# Substitutions in a minibinder against the TARBP2 DRBM domain

The surface covered by this binder ran from a loop and its neighbouring strands, across the lysine-rich start of one helix, to the side of another. It belonged to the DRBM domain of rat RISC-loading complex subunit TARBP2, and the binder was a helical protein of 93 residues. All structures and binding outcomes described here were computed, not measured.

Target sequence: TPISLLQEYGTRIGKTPVYDLLKAEGQAHQPNFTFRVTVGDTSCTGQGPSKKAAKHKAAEVALKHLKG

Starting binder: SLAAREAAYDADLDKADKGIDNAEYAFKAYPKEISIKDTKRLIKGVKSDLKILRRLLPKVKMFKALHAEYIEVIADGERTLAMGQALLAKKQQ

This is the structural model for those sequences.
Amino acid sequence: TPISLLQEYGTRIGKTPVYDLLKAEGQAHQPNFTFRVTVGDTSCTGQGPSKKAAKHKAAEVALKHLKG
Amino acid sequence: SLAAREAAYDADLDKADKGIDNAEYAFKAYPKEISIKDTKRLIKGVKSDLKILRRLLPKVKMFKALHAEYIEVIADGERTLAMGQALLAKKQQ
Repeated sequence: TPISLLQEYGTRIGKTPVYDLLKAEGQAHQPNFTFRVTVGDTSCTGQGPSKKAAKHKAAEVALKHLKG
Repeated sequence: SLAAREAAYDADLDKADKGIDNAEYAFKAYPKEISIKDTKRLIKGVKSDLKILRRLLPKVKMFKALHAEYIEVIADGERTLAMGQALLAKKQQ
């Protein structure tokens, strides 16, 4: 998974990914979560219907930036 | 395969995380708007999700990153359950 891959990448460079919940919004049955992941100087965000989905998206974006 | 097993446990975590997160959001963002009936239903759902995750936790120990995620979601679920029970008690006064 992107979360696992980003963790492995962070371990190799000595910079552990840190996730922060920026906001939760929407109706009671349809929340939308926004997470930020920070790895060293890189910060990326992602959104999703659960915290894990939002983290997953943020990690995907971060991996794309770090790989390329 | 090992990768297929990890993916299955990851999907189990995703499902429980979504249920716990929905309950937490309802309790935090709509505490006065949700009914006693809805509050009880959400509490029951969180309890069920936690039971599943606790049973699966030792089985994912070989997947270190996933195991850490399980621990985090279980801790979140326990906090969410306490929040819901306190809210329910307040509503029944």

In the starting model, binder helix 1 lay along target S50, K51 and K52. Binder Y25 and Y30 met the target stretch from A24 to P31, while helix 3 reached target S4, K52 and K55. Each round made substitutions in the reference, the best design up to that point, and was compared with it.

## Round 1: E69D

With E69D, in helix 3, predicted affinity fell. The glutamate had formed a salt bridge with target K52, and the variant could not be placed reliably on the target. Aspartate keeps the charge but is one methylene shorter, so it may have lacked the reach.

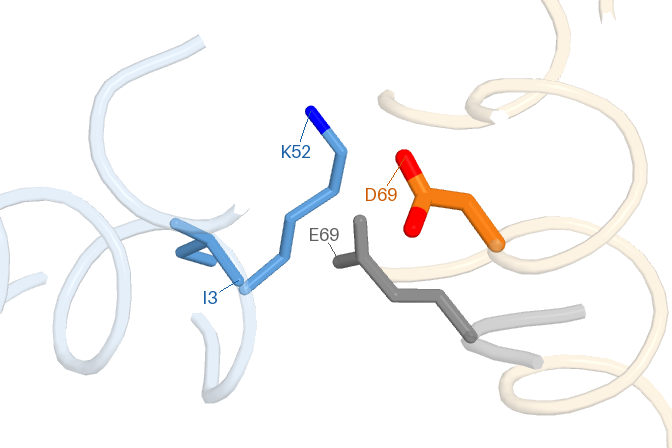
Binder E69D near target I3 and K52, with the old side chain gray, the new one orange and target residues blue. The close-ups each come from a single predicted structure, whose polar contacts are dashed; the description keeps to bonds found in a majority of the models.

## Round 2: E24Y

E24Y, in helix 1, made predicted affinity fall sharply. Binder E24 had paired with the positive charge of target K51, which a neutral tyrosine cannot do. No dependable model of the complex emerged, but the lost charge and the added bulk were both plausible causes.

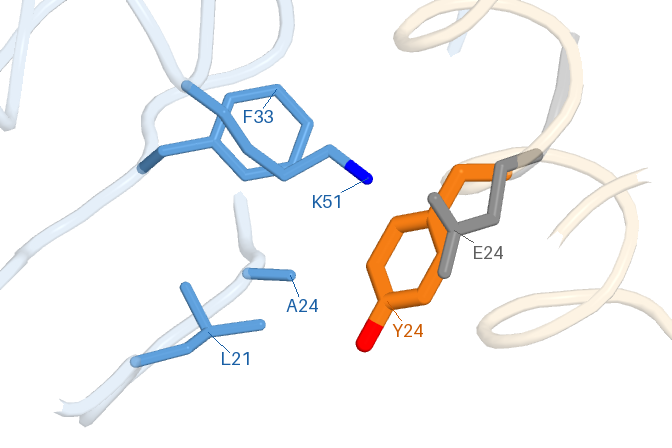
Binder E24Y with target L21, A24, F33 and K51.

## Round 3: D10L/Y30V

Predicted affinity fell steeply with D10L/Y30V. Binder D10, in helix 1, had made a salt bridge with target K52. Binder Y30, in the following loop, had hydrogen-bonded to the target G26 backbone and rested against Q27 and A28. Neither aliphatic side chain could supply those polar interactions, but the variant's placement was uncertain and the two effects could not be separated.

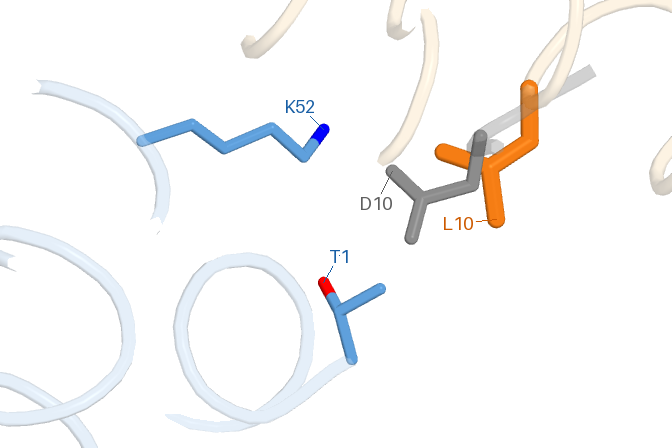
Binder D10L beside target T1 and K52.

## Round 4: K18T/Y25Q

The helix 1 pair K18T/Y25Q brought a large fall in predicted affinity. Binder K18 had touched target S50, while Y25 had lain against target A24, E25, G26, A28 and P31, hydrogen-bonding to the backbone of E25 and G26. Losing that broad ring was a likely cause, although the variant gave no trustworthy bound structure and K18T may have contributed.

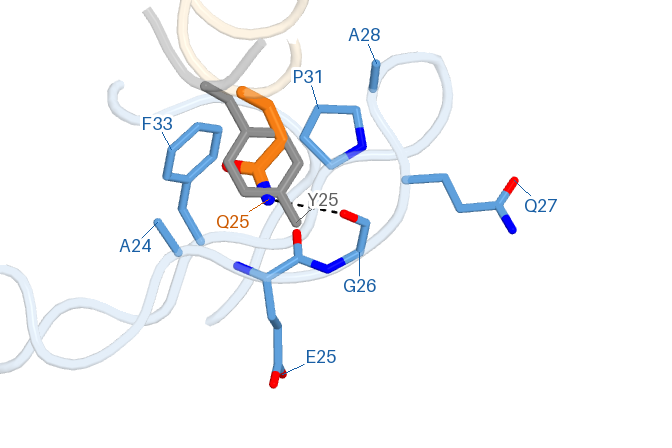
Binder Y25Q with target A24 to A28, P31 and F33.

## Round 5: D14N

D14N, in helix 1, left predicted affinity about the same, so the starting design remained the reference. Asparagine kept the aspartate's packing against target K52 but gave up its salt bridge. That charge pair appeared dispensable, perhaps because binder D10 and E69 also engaged the lysine.

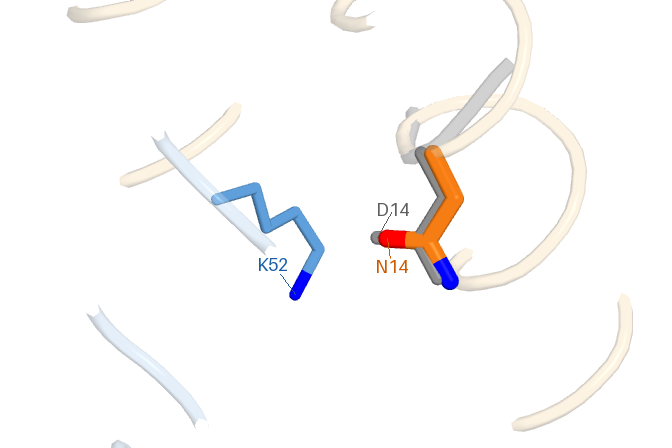
Binder D14N next to target K52.

## Round 6: D14E

Predicted affinity rose with D14E, and this variant became the reference. Glutamate, the longer acid, still lay against target K52, although the salt bridge was no longer seen. These contacts did not explain the gain.

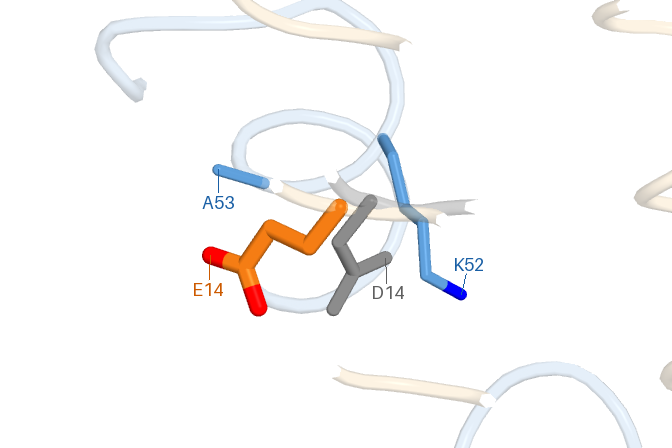
Binder D14E with target K52 and A53.

## Round 7: K18L/Y25H

K18L/Y25H produced little change in predicted affinity and was not kept. Binder L18 touched target P49 as well as S50, and binder D21 gained contact with S50. H25 lost the packing against target A24 and G26, retained E25, A28 and P31, and hydrogen-bonded to the backbone from E25 to Q27. A smaller aromatic ring thus seemed acceptable, at least alongside L18.

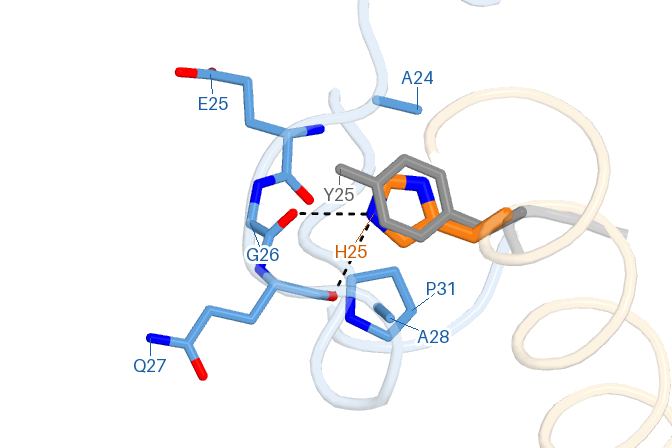
Binder Y25H among target A24 to A28 and P31.

## Round 8: A65F

A65F, in helix 3, gave a rise in predicted affinity and joined D14E in the reference. Alanine had reached only target S4, whereas phenylalanine spread across I3, S4 and Q7. The larger hydrophobic side chain probably buried more of this target helix, outweighing the loss of a contact between binder E69 and target I3.

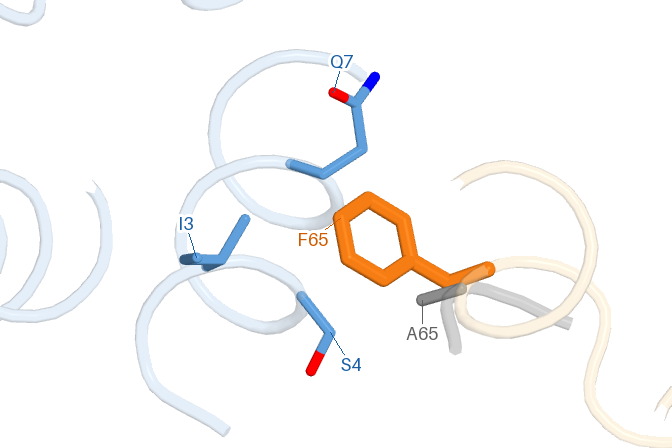
Binder A65F with target I3, S4 and Q7.

## Round 9: D17E/E72Q

Predicted affinity fell when D17E/E72Q was introduced. In the reference, D17 of helix 1 hydrogen-bonded to target S50 and the K52 backbone. E17 kept the backbone bond and leaned on K51 and K52, but lost the bond to S50. In helix 3, E72 had formed a salt bridge with target K55, while Q72 made no lasting contact. Either loss could have accounted for the result.

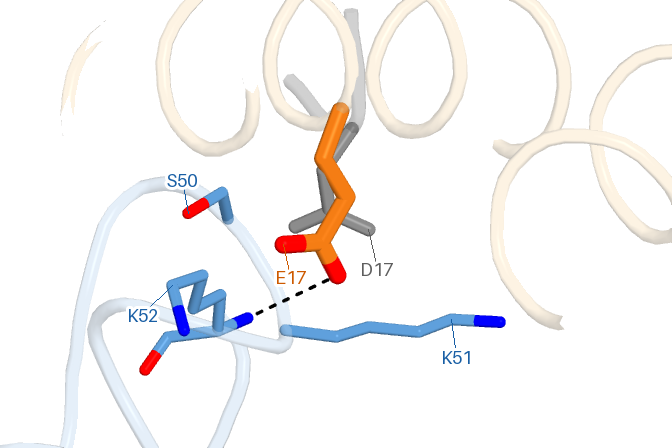
Binder D17E beside target S50, K51 and K52.

## Round 10: D21N

After D21N, in helix 1, predicted affinity held roughly level, and the reference stood. Asparagine preserved the packing against target F33 and K51 and the hydrogen bond to the K51 backbone. It also touched target S50, and binder D76 gained a salt bridge with K51. Size and hydrogen bonding seemed to matter more than charge at this position.

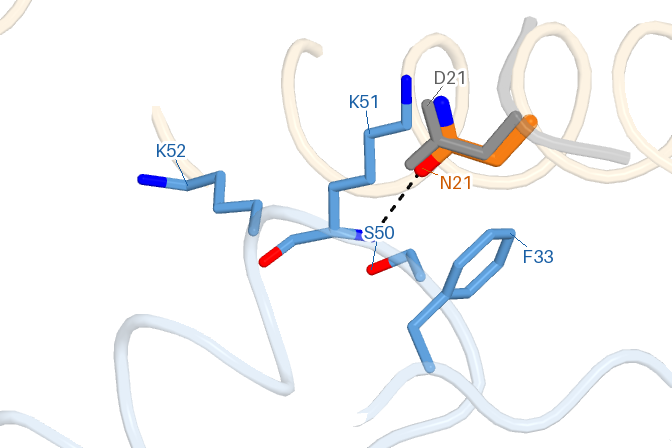
Binder D21N with target F33 and S50 to K52.

## Round 11: Y30N

The loop substitution Y30N caused a steep fall in predicted affinity. Tyrosine had bonded to the target G26 backbone and covered Q27 and A28, but asparagine held no stable contact with the target. Although able to donate a hydrogen bond, it was presumably too short to span the gap.

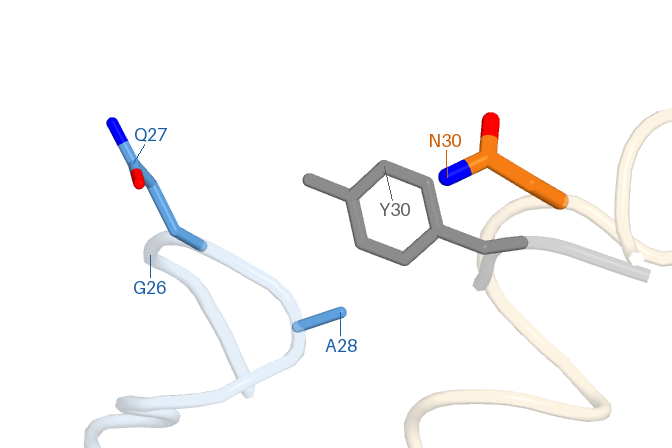
Binder Y30N near target G26, Q27 and A28.

## Round 12: Y30L

Predicted affinity also fell sharply with Y30L. Leucine retained only the contact with target A28. Elsewhere, binder Y25 lost its bond to the target E25 backbone and its packing against A28, and binder E14 lost contact with target K52. Hydrophobicity alone apparently could not replace a long ring tipped with a hydroxyl.

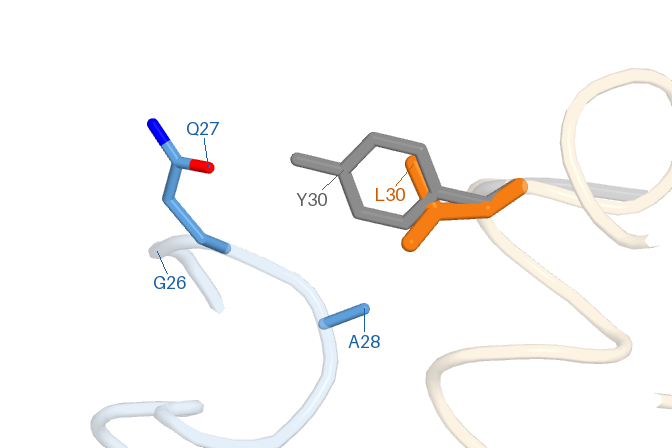
Binder Y30L near target G26, Q27 and A28.

## Round 13: Y25D

With Y25D, predicted affinity fell far below that of the reference. The tyrosine's extensive contact with target A24, E25, G26, A28 and P31 gave way to an uncertain binding arrangement. A short, charged side chain probably could not cover this patch, and would be costly to strip of water.

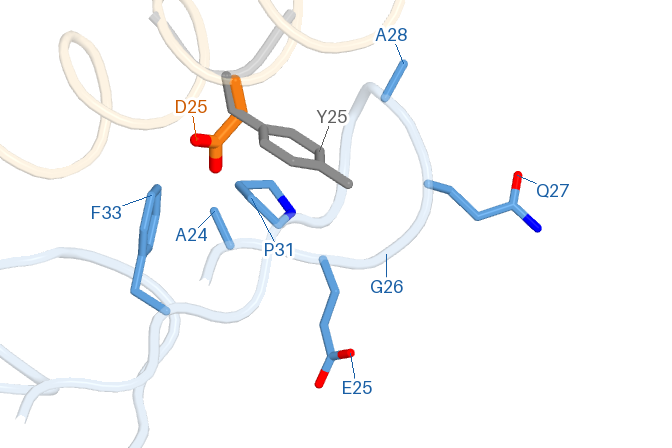
Binder Y25D, overlaid on the reference pose, with target A24 to A28, P31 and F33.

## Round 14: D17K

A large fall in predicted affinity followed D17K. Aspartate had hydrogen-bonded to target S50 and the K52 backbone at the start of a helix, where exposed amide groups generally favor an acceptor. The variant had no reliable docking geometry, but lysine's side chain cannot accept such bonds and was probably repelled by target K51 and K52.

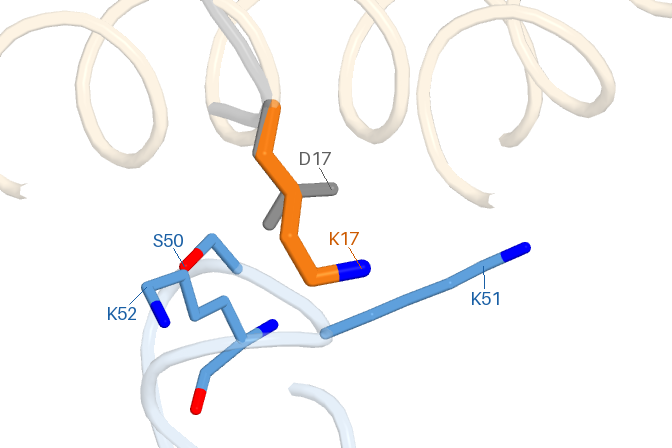
Binder D17K, overlaid on the reference pose, with target S50, K51 and K52.

## Round 15: D21K

Predicted affinity fell heavily with D21K. Aspartate had fitted against target F33 and K51 while bonding to the K51 backbone, and the lysine variant yielded no convincing complex. Since neutral asparagine had been tolerated, lysine's length, positive charge or lack of an acceptor seemed likelier causes than removal of the negative charge.

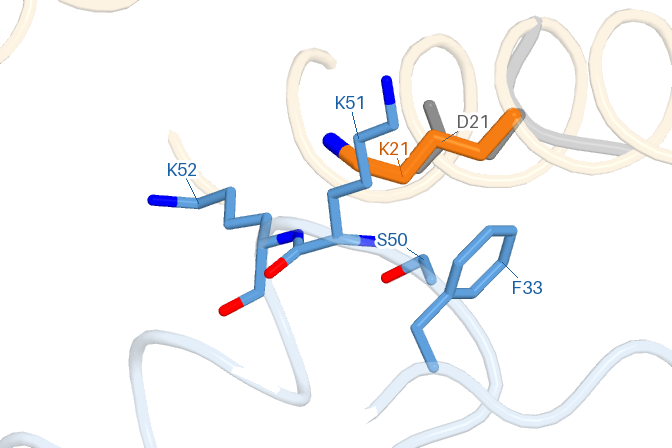
Binder D21K, superimposed on the reference pose, with target F33 and S50 to K52.

## Round 16: N22T/I52T

Predicted affinity rose with N22T/I52T, and both substitutions entered the reference. In helix 1, N22 had touched target P31, and the branched threonine reached H29 as well. Binder position 52, in helix 2, had no persistent target contact before or after. The added packing offered a reasonable explanation, but neither substitution was tested alone, and I52T could have acted through the binder's fold.

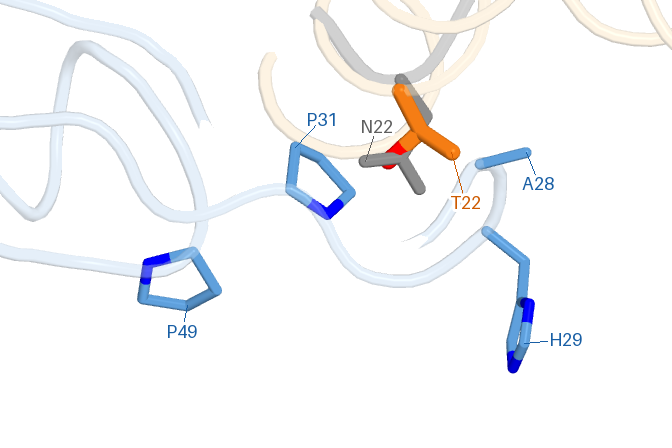
Binder N22T with target A28, H29, P31 and P49.

## Round 17: L13N/D21I

L13N/D21I, both in helix 1, made predicted affinity fall sharply. Binder L13 had rested against target K52, and D21 had bonded to the target K51 backbone. The pair made a hydrophobic contact residue polar and removed a hydrogen-bond acceptor. Either might have hurt, and the modelled complex was too uncertain to distinguish them.

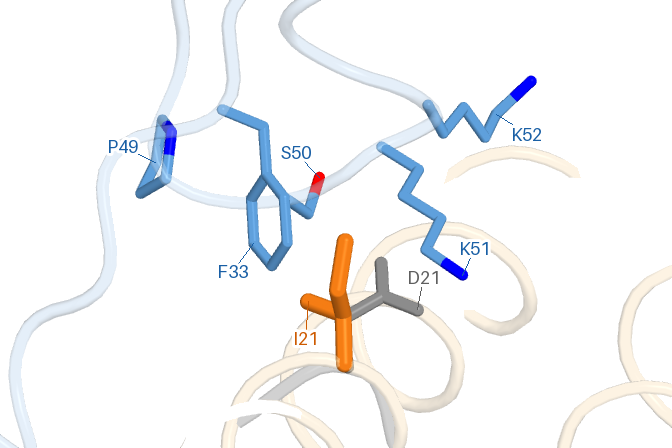
Binder D21I, superimposed on the reference pose, with target F33 and P49 to K52.

## Round 18: E14D/Y25F

Predicted affinity was essentially unchanged by E14D/Y25F, which was not adopted. In this reference, binder E14 hydrogen-bonded to target S50. D14 exchanged that bond for a salt bridge with target K52, while binder E69 lost its own bridge to that lysine. F25 kept all the tyrosine's packing without the bond to the target G26 backbone. The ring therefore seemed more important than its hydroxyl, although the two substitutions could have offset each other.

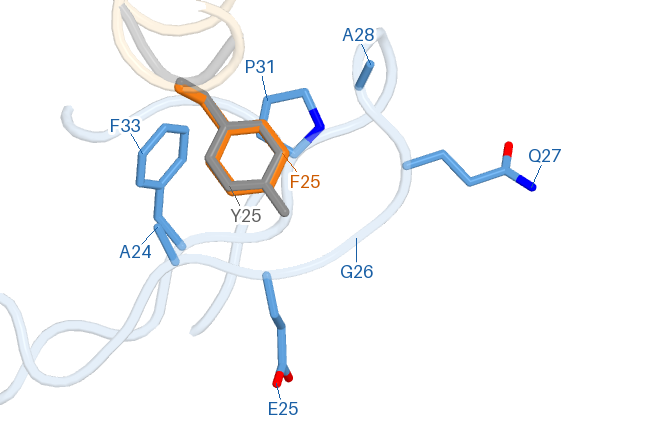
Binder Y25F among target A24 to A28, P31 and F33.

## The design carrying D14E/N22T/I52T/A65F

The best design overall was the reference set in round 16. Its predicted affinity had risen far above that of the start, and its interface was modelled with confidence.

Final binder: SLAAREAAYDADLEKADKGIDTAEYAFKAYPKEISIKDTKRLIKGVKSDLKTLRRLLPKVKMFKFLHAEYIEVIADGERTLAMGQALLAKKQQ

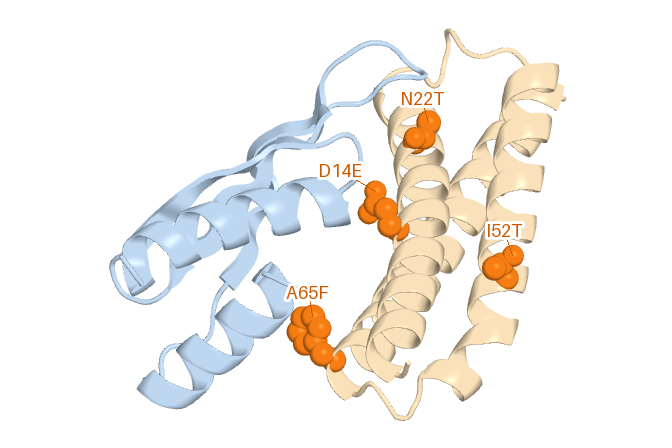
The whole final complex, with the target pale blue, the binder pale orange and side chains that differ from the start as orange spheres.

## What this target wants from a binder

The predictions favored acidic side chains around the target's lysines: binder E24 at K51, D10 and E69 at K52, and E72 at K55, with L13 packed against K52. The evidence was clearest for E24 and E69, since the others were changed only in pairs. Beside the backbone of target K51 and K52, the models favored short hydrogen-bond acceptors, namely aspartate at binder position 17 and aspartate or asparagine at 21. Glutamate did best among single substitutions at 14.

On either side of this polar centre, the predictions favored rings. Binder position 25 suited tyrosine, with histidine or phenylalanine tolerated in paired substitutions, while no replacement tried at 30 matched tyrosine. Phenylalanine at 65 extended the interface over target I3, S4 and Q7, and threonine at 22, against target H29 and P31, was favored together with I52T.

For predicted affinity, the changes to avoid were lysine at binder position 17 or 21, tyrosine in place of the acid at 24, a shorter acid at 69, and loss of the aromatic ring at 25 or 30.